# Reading an Acidic Epitope: Nanobody Mutants Against a RidA Family Protein

One aspartate stands out on the surface considered here. It sits on a helix of a RidA family protein from *Amycolatopsis*, within reach of several binder side chains, and more aspartates line the loops nearby. The binder is a nanobody, a single antibody domain that grips its target through three loops, CDR1, CDR2 and CDR3. Structures and binding outcomes alike were computed, never measured, and may be mistaken.

Target sequence: MTAFLTDDPAAADRFGLSGAAIAGGYVFAGGMALDMDTFGRLPGTDTVAAETRVVLDQIRDVVEGASGAPSGVLKATCYVSAAEHIPEMLAAFDEYFAGGPLPIRSVAVVGIAGACRVEIDVIATAGAN

Starting nanobody: QVQLVESGGGLVQAGGSLKVSCAASGRTFSKYKMAWFRQAPGKEREFVSGINRYGGTYYADSVKGRFTISRDNTKNTVSLQMDSLKPEDTAVYYCAAAFFWWDSVRNEESLGYWGQGTQVTVSS

Predicted complex (target, then binder):
């Protein structure tokens, strides 16, 4: 089954995208600590580490919401706005996944919208069915 | 999916205070952005206040300094404390919610879940 998730399909045209996709036993989702009401960074993201945790929390909540079950992140594609952010982002990432299977991970340095320094996309397992 | 029910509306004199609340049913309330909108007779519905899932708050210029939004994730409620009320604050107040991070609390088109509203009337 393939599904694309939005809060309101009629409003999806505002950004031209879906919140998540489910297909073939996988969930596809992403996150960034972008405040859509100011186009700046969300509060509580003063450090790269705090921003990374916010992004990963967004992803977890979308993945769990989409699958209806606990699911594991298989792959994370991480974007940072500058190479100097990589060590702090990776440290927060490693802490977040400590004690469980580690996802496949890649990191690229790119421009990121707003004042954000971190953006992450994931592929995760979906619940059975 | 979340269902929203507002309460706490009523009649109050100008300069007074009132608190409206929104009770949410369903799992994952803590993961939703929440907003208050209002609609006065003969006017379009307008943004009043919002709160994201991380505690960040947003206010329309007309209510800044007078209204305070808060959420209680253990009770699944969002509240709007309204102080220094004016007759122009008279409206039906609606609670609304959105789940995804790209949805804006200021844009009613982004908010997928709405309550039925509660009347607030401010007399002169």
């Amino acid at each position: 089954m393939t599904a694309f998730l939005t809060d309101d399909p009629a409003a999806a045209d505002r950004f031209g995208l879906s919140g998540a996709a489910i297909a073939g036993g996988y969930v596809f989702a992403g996150g960034m600590a972008l405040d859509m009401d100011t186009f700046g960074r969300l509060p509580g993201t003063d450090t790269v580490a705090a921003e990374t945790r916010v992004v990963l929390d967004q992803i977890r909540d979308v993945v769990e919401g989409a699958s209806g079950a606990p699911s594991g992140v298989l792959k994370a594609t991480c974007y940072v706005s500058a190479a100097e952010h990589i060590p702090e982002m990776l440290a927060a990432f490693d802490e977040y996944f400590a004690g469980g299977p580690l996802p496949i991970r890649s990191v690229a340095v790119v421009g990121i919208a707003g004042a954000c320094r971190v953006e992450i996309d994931v592929i995760a397992t979906a619940g059975a069915n | 999916q979340v269902q929203l029910v507002e309460s706490g509306g009523g009649l109050v004199q100008a300069g007074g205070s009132l608190k409206v609340s929104c009770a949410a049913s369903g799992r994952t309330f803590s993961k939703y952005k929440m907003a208050w909108f209002r609609q006065a007779p003969g006017k379009e519905r307008e943004f009043v206040s919002g709160i994201n899932r991380y505690g960040g708050t947003y206010y329309a210029d007309s209510v800044k300094g007078r209204f305070t939004i808060s959420r209680d994730n253990t009770k699944n409620t969002v509240s709007l404390q309204m102080d220094s009320l004016k007759p122009e604050d008279t409206a039906v107040y609606y609670c609304a919610a959105a789940f995804f991070w790209w949805d804006s609390v200021r844009n009613e088109e982004s908010l997928g879940y709405w309550g039925q509203g509660t009347q607030v009337t401010v007399s002169s």

Residues are numbered sequentially along each chain, not by an antibody scheme. The prominent aspartate is the target's D61. In the starting model, the binder's K31 (CDR1) and R53 (CDR2) both formed salt bridges with it, and F99 (CDR3) lay against it. Elsewhere, the binder's Y58 (CDR2) met the target's D35 and D37, while its W101 and W102 (CDR3) covered a surface that included the target's G30, G31, F15 and G19. This starting design was the first reference. Each mutant below was built on the reference of the moment and compared with it.

## Y58F + F100L

The Y58F + F100L mutant was predicted to bind the target less avidly than the reference, which was retained. In the reference, the binder's Y58 made a hydrogen bond to the target's D35 and rested against D35 and D37. F100, in CDR3, covered L5, T6, D7, G19 and V62, and its backbone bonded to D7. The mutant's own pose was too uncertain to show what replaced these contacts. Phenylalanine has no hydroxyl with which to keep the bond to D35, which may have contributed, but the two replacements were not separated.

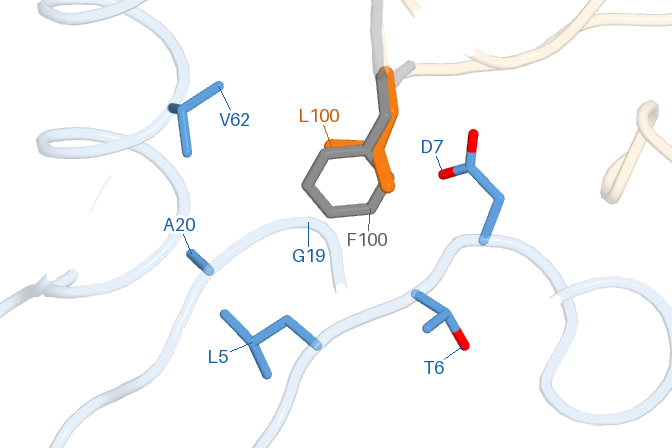
F100L laid onto the earlier design's pose, near the target's L5, D7 and V62, with the old side chain in gray, the new one in orange and the target's residues in blue. The close-ups each come from a single predicted structure, whose polar contacts are dashed; some don't hold up in repeat predictions, and the text doesn't count them.

## Y54F + F99L + S110G

Once Y54F + F99L + S110G was introduced, the binder became, by prediction, a weaker one, and the reference stood. Y54 (CDR2) had sat against the target's L42 and V54. F99 had covered D61 and V62, with a backbone hydrogen bond to D7, while S110, late in CDR3, made only slight contact with D7, A11 and R14. No trustworthy pose emerged for the mutant. Leucine lacks the flat aromatic ring of F99, a plausible cost, though any of the three replacements could have been responsible.

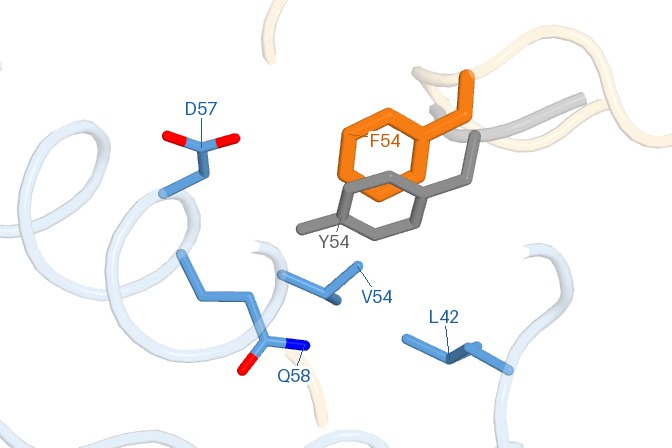
Y54F beside the target's L42 and V54.

## N107R

With N107R assessed, the binder was predicted to outperform the reference, and it became the new one. N107, in CDR3, had only grazed the target's R14. The arginine extended over R14 and F15, although this brought two positive charges close together. Farther along the loop, F100 lost its contact with L5 and its backbone hydrogen bond to D7. The likeliest reading is that the longer side chain's added contact, notably with F15, was worth more than the repulsion from R14.

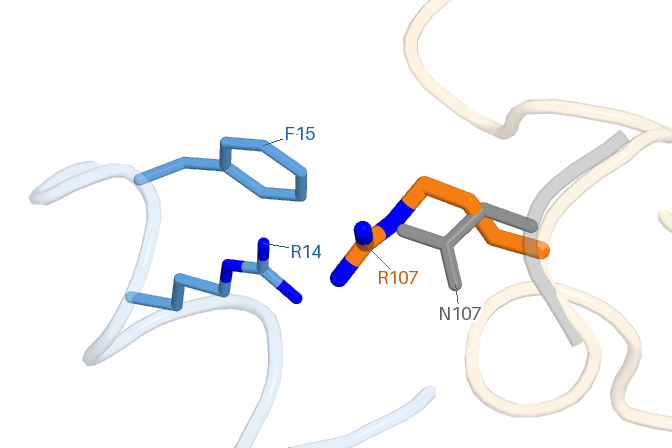
N107R beside the target's R14 and F15.

## K31Y + F100E

The predicted consequence of K31Y + F100E was greatly weakened binding, so the N107R design remained the reference. K31 had paired its positive charge with the target's D61, despite having R60 nearby. F100 had lain against D7 and V62. The mutant's contacts could not be read with confidence, but charge offers a reasonable inference: tyrosine cannot form the salt bridge to D61, and glutamate brings a negative charge toward D7. How much each replacement cost is unknown.

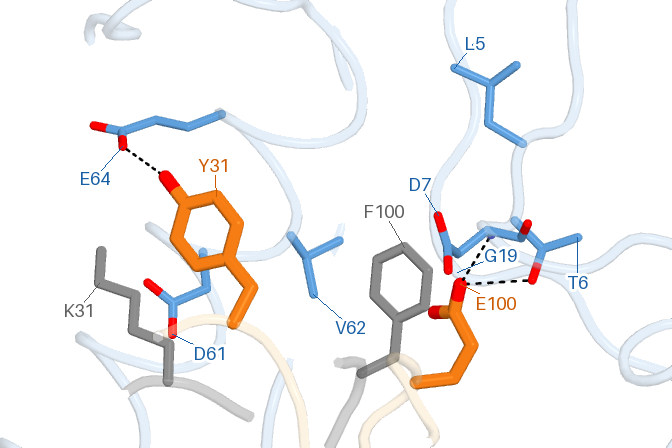
K31Y and F100E near the target's D61, D7 and V62.

## Y58H

In silico, Y58H was expected to lower affinity for the target by a wide margin, and the reference was unchanged. Here the CDR2 position was tested alone. Y58 still held its hydrogen bond to the target's D35 and its contact with D35 and D37, whereas the histidine could not be placed reliably. Histidine, like the phenylalanine tried earlier, lacks tyrosine's hydroxyl, and the loss of that group probably mattered.

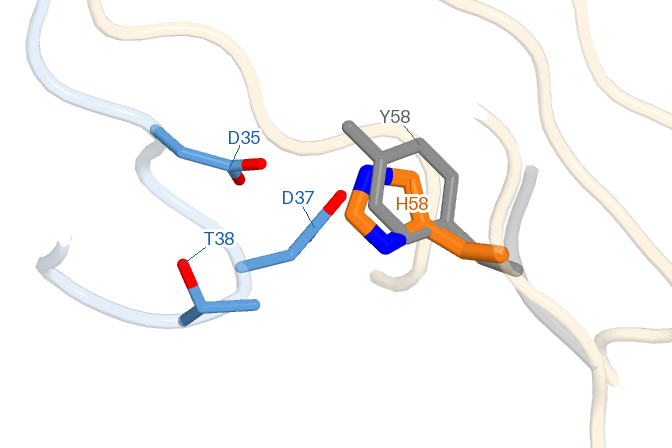
Y58H facing the target's D35 and D37.

## F100Y + E109G

The F100Y + E109G mutant was predicted to bind the target more avidly than the reference, and it took over that role. At position 100, contact with the target's D7 and V62 gave way to contact with L5 and V62. E109 had only brushed D8, A11 and R14. As glycine, the same position formed a backbone-to-backbone hydrogen bond with D8 and another backbone hydrogen bond to D13. Nearby, W102 gained contact with L5, and the backbone of E108 bonded to D13. Having no side chain, glycine may have let the loop come closer here, but the share due to F100Y was not isolated.

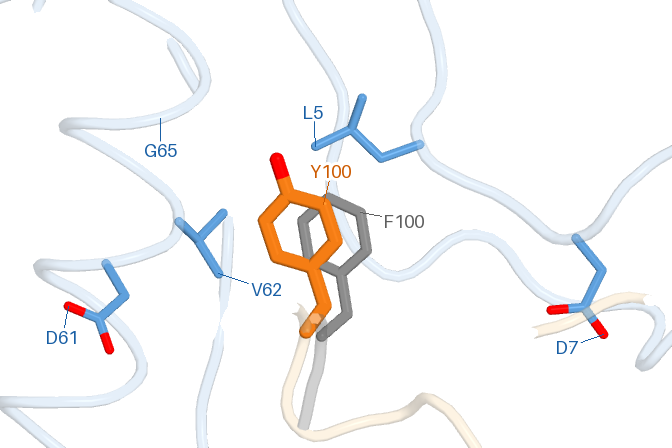
F100Y near the target's L5, D7 and V62.

## R53K + Y100F + G109K

Once R53K + Y100F + G109K was introduced, the binder became, by prediction, a much weaker one, and it was set aside. R53 had formed a salt bridge with the target's D61, Y100 had covered L5 and V62, and G109 had held its backbone bonds to D8 and D13. None of the new contacts could be modelled dependably. Lysine keeps the positive charge at position 53, so charge alone does not account for the drop. A bulky side chain at position 109 may have disturbed the close backbone contact there, but the replacements were tested only together.

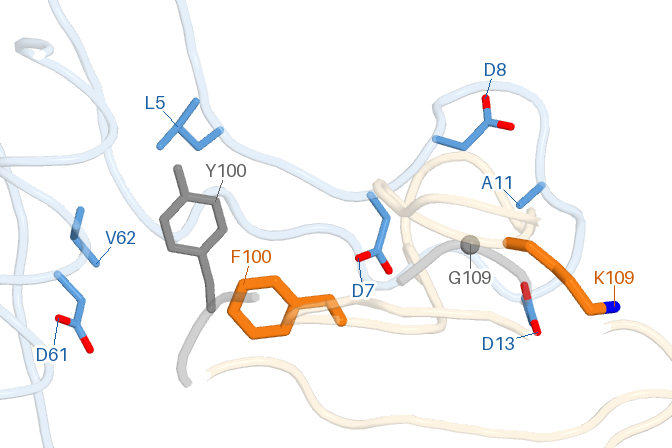
Y100F and G109K laid onto the earlier design's pose, near the target's L5, V62, D8 and D13.

## E108H

With E108H assessed, the binder was predicted to underperform the reference badly, and the reference stayed in place. This was a single replacement in CDR3. E108 had touched the target through its backbone, with a hydrogen bond to D13, and the mutant gave no reliable view of what followed. Histidine also has a backbone capable of such a bond, so the known contacts do not explain why the predicted loss was so large.

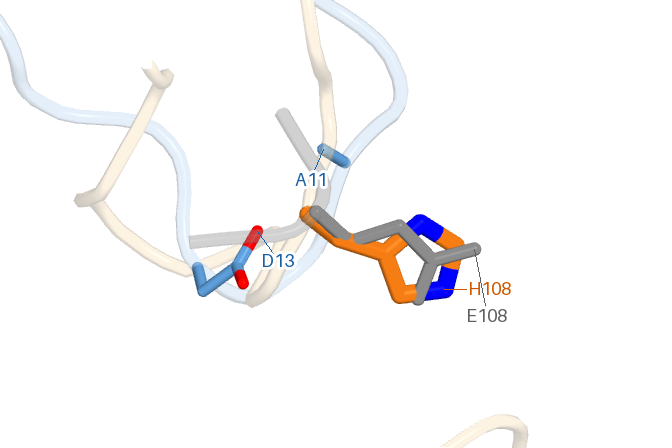
E108H laid onto the earlier design's pose, near the target's A11 and D13.

## R107N + G109E

The predicted consequence of R107N + G109E was weakened binding, and the reference was kept. Both replacements restored residues from the starting design. R107 had by now formed a salt bridge with the target's D7 while resting against F15; N107 held no lasting contact. At position 109, the backbone bonds to D8 and D13 disappeared, and the glutamate's negative charge sat close to D8. The backbone of E108 also lost its bond to D13. Losing a positive charge while adding a negative one beside these aspartates probably hurt, though the two effects cannot be divided.

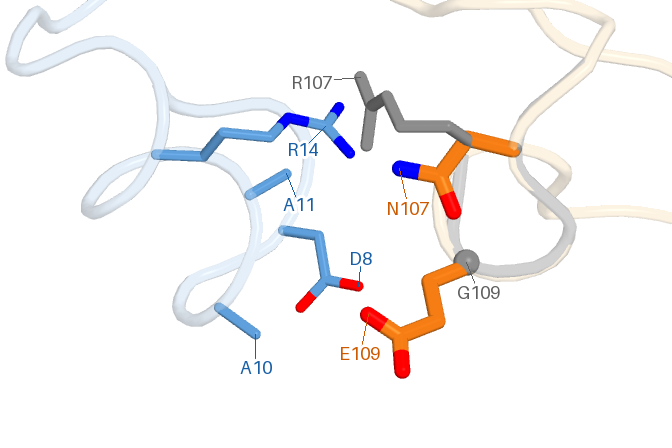
R107N and G109E, with the old binder laid onto the new pose, near the target's D8 and R14.

## D103A + R106S + G112K

In silico, D103A + R106S + G112K was expected to raise affinity for the target, and this mutant became the reference. D103, in CDR3, had placed its negative charge near the target's D7; the alanine made only light contact with M36. S106 kept the backbone hydrogen bond to D37 that R106 had made and added a further hydrogen bond to the same residue. S104 gained contact with M36. Position 112 had no lasting contact either before or after. Relief of the repulsion between D103 and D7 is a plausible contributor, but the gain belongs to the set.

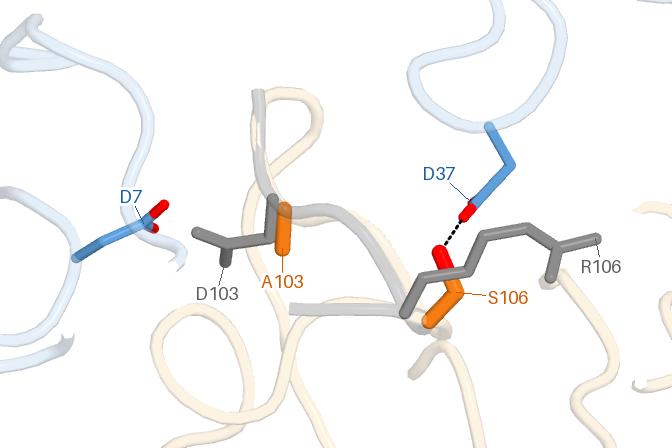
D103A and R106S near the target's D7 and D37.

## Y100V + V105K + G109R

The Y100V + V105K + G109R mutant was predicted to bind the target far less avidly than the reference, which was retained. Y100 had covered the target's L5 and V62, V105 had bonded to D37 through its backbone, and G109 had done the same with D8 and D13. The mutant's pose was too doubtful to interpret. Valine is smaller than tyrosine and has no aromatic ring, so it probably covered L5 and V62 less well, but the other two replacements may have mattered as much or more.

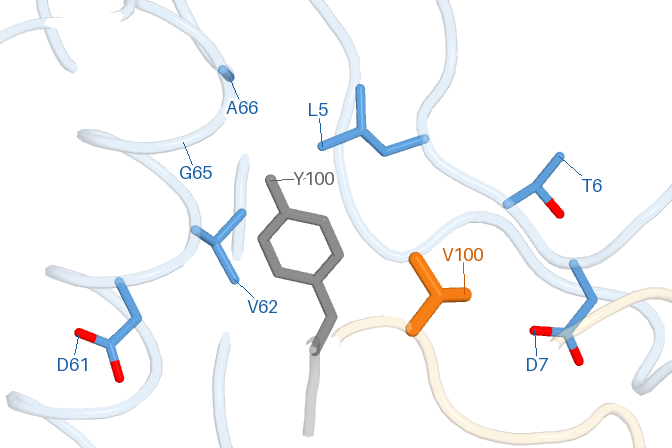
Y100V laid onto the earlier design's pose, near the target's L5 and V62.

## F99P

Once F99P was introduced, the binder became, by prediction, a weaker one, and the reference stood. The replacement was tested alone. F99 had lain against the target's D61, while P99 kept no stable contact with the target. Proline, like the leucine tried earlier, has no aromatic ring to offer at this place, which is a likely part of the loss.

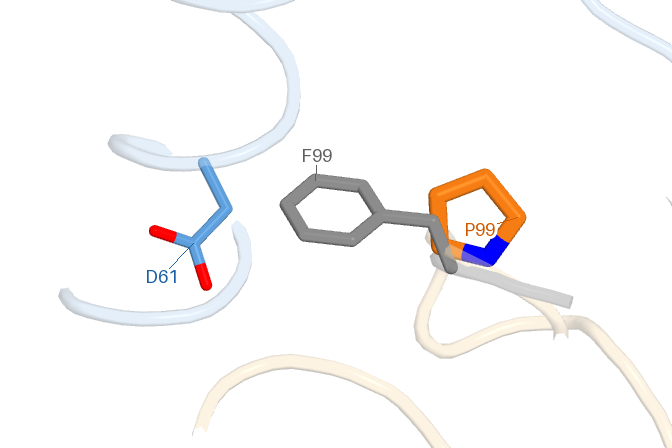
F99P beside the target's D61.

## Y100M + W101H + W102I

With Y100M + W101H + W102I assessed, the binder was predicted to underperform the reference by a wide margin, and it was not adopted. M100 actually gained ground, reaching the target's L5, T6, D7 and V62 and bonding to D7 through its backbone. H101 kept the side-chain hydrogen bond to the backbone of G30 and the contact with Q58, but lost G30, G31 and M32 as packing partners. I102 exchanged L5, G19 and V62 for L17. The loss of two broad tryptophan surfaces probably outweighed the gains at position 100, although neither tryptophan was tested alone.

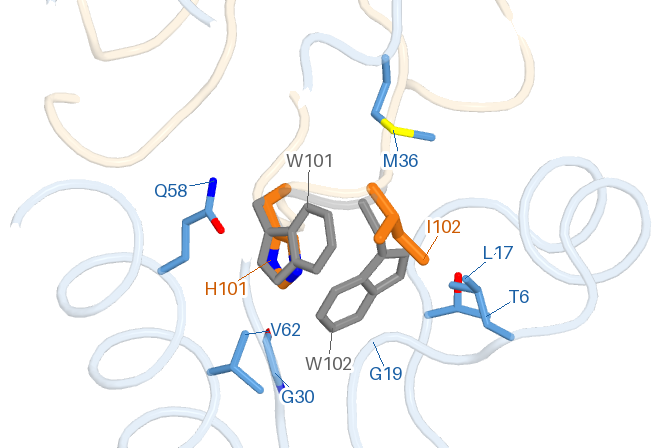
W101H and W102I near the target's G30, Q58, L17 and G19.

## Y100W

The predicted consequence of Y100W was essentially preserved binding, so the reference was not replaced. The larger tryptophan kept contact with the target's L5 and V62 and added G65. R107 regained its salt bridge with D7, while S104 lost its contact with M36. These gains and losses may have roughly offset one another.

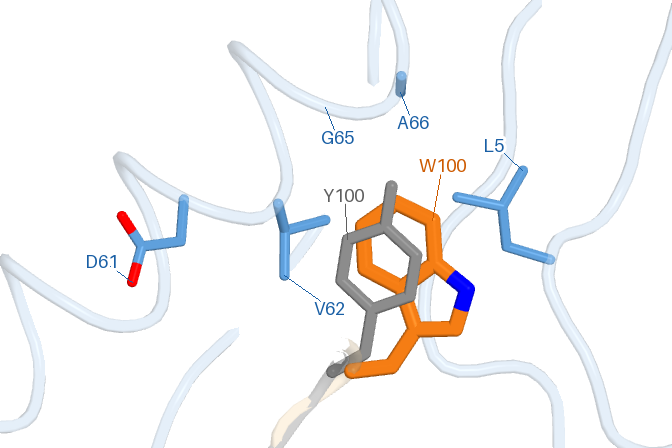
Y100W near the target's L5, V62 and G65.

## S104V

In silico, S104V was expected to lower affinity for the target, and the reference again stood. S104 had touched the target's F15 and M36 and made a hydrogen bond to D37. V104 kept only the contact with M36. Valine's side chain cannot form hydrogen bonds, so the lost link to D37 offers a simple explanation.

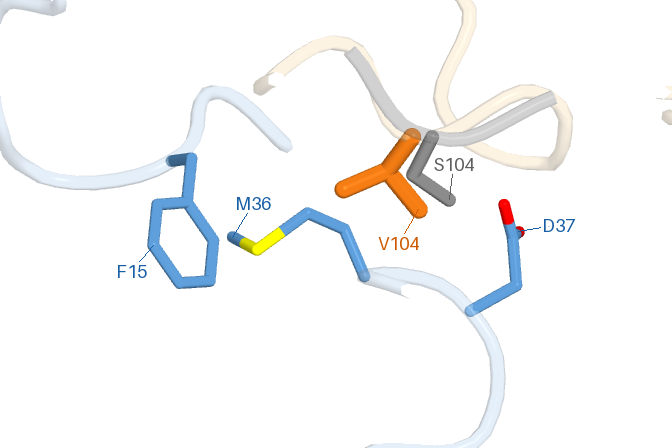
S104V near the target's F15, M36 and D37.

## The final design

The overall best was the D103A + R106S + G112K mutant, which also carried N107R, F100Y and E109G from earlier rounds. It was predicted to bind far better than the starting design, and its modelled interface deserves moderate confidence.

Final nanobody: QVQLVESGGGLVQAGGSLKVSCAASGRTFSKYKMAWFRQAPGKEREFVSGINRYGGTYYADSVKGRFTISRDNTKNTVSLQMDSLKPEDTAVYYCAAAFYWWASVSREGSLKYWGQGTQVTVSS

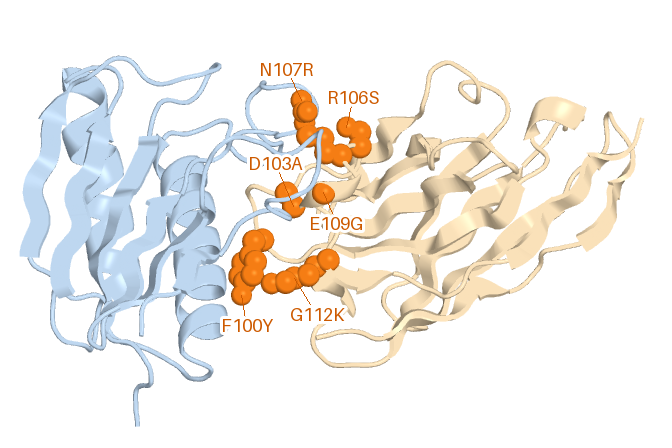
The whole final complex, with the target in pale blue, the binder in pale orange and the side chains that differ from the start as orange spheres.

## What this target wants from a binder

The predictions favor a binder that answers the target's aspartates with positive charge, hydrogen bonds and close backbone contact. Near D61, they favor keeping K31 and R53, which supply positive charge, and the aromatic F99. Replacing F99 with proline was costly by itself; the evidence for K31 and R53 comes only from combinations. At D35 and D37, tyrosine is the choice for position 58, since histidine alone was predicted to be very damaging. Serine suits position 104, where valine lost the hydrogen bond to D37.

Position 100 favors a large aromatic side chain over L5 and V62, with tyrosine and tryptophan predicted to be about equal. Leucine, valine, methionine and glutamate appeared there only in losing combinations. W101 and W102 are best kept as broad aromatic surfaces, though they were replaced only together. Arginine at position 107 improved the prediction by itself, through reach and contact with F15.

Glycine is the safest choice at position 109, where the backbone meets D8 and D13; glutamate, lysine and arginine all accompanied losses, never alone. E108 should stay, even though its importance is unexplained. Alanine at 103 and serine at 106 arrived in a successful set, so their separate worth is unknown. Above all, the predictions advise against placing new negative charge near D7 and D8, trimming the aromatic surfaces, or crowding the backbone at position 109.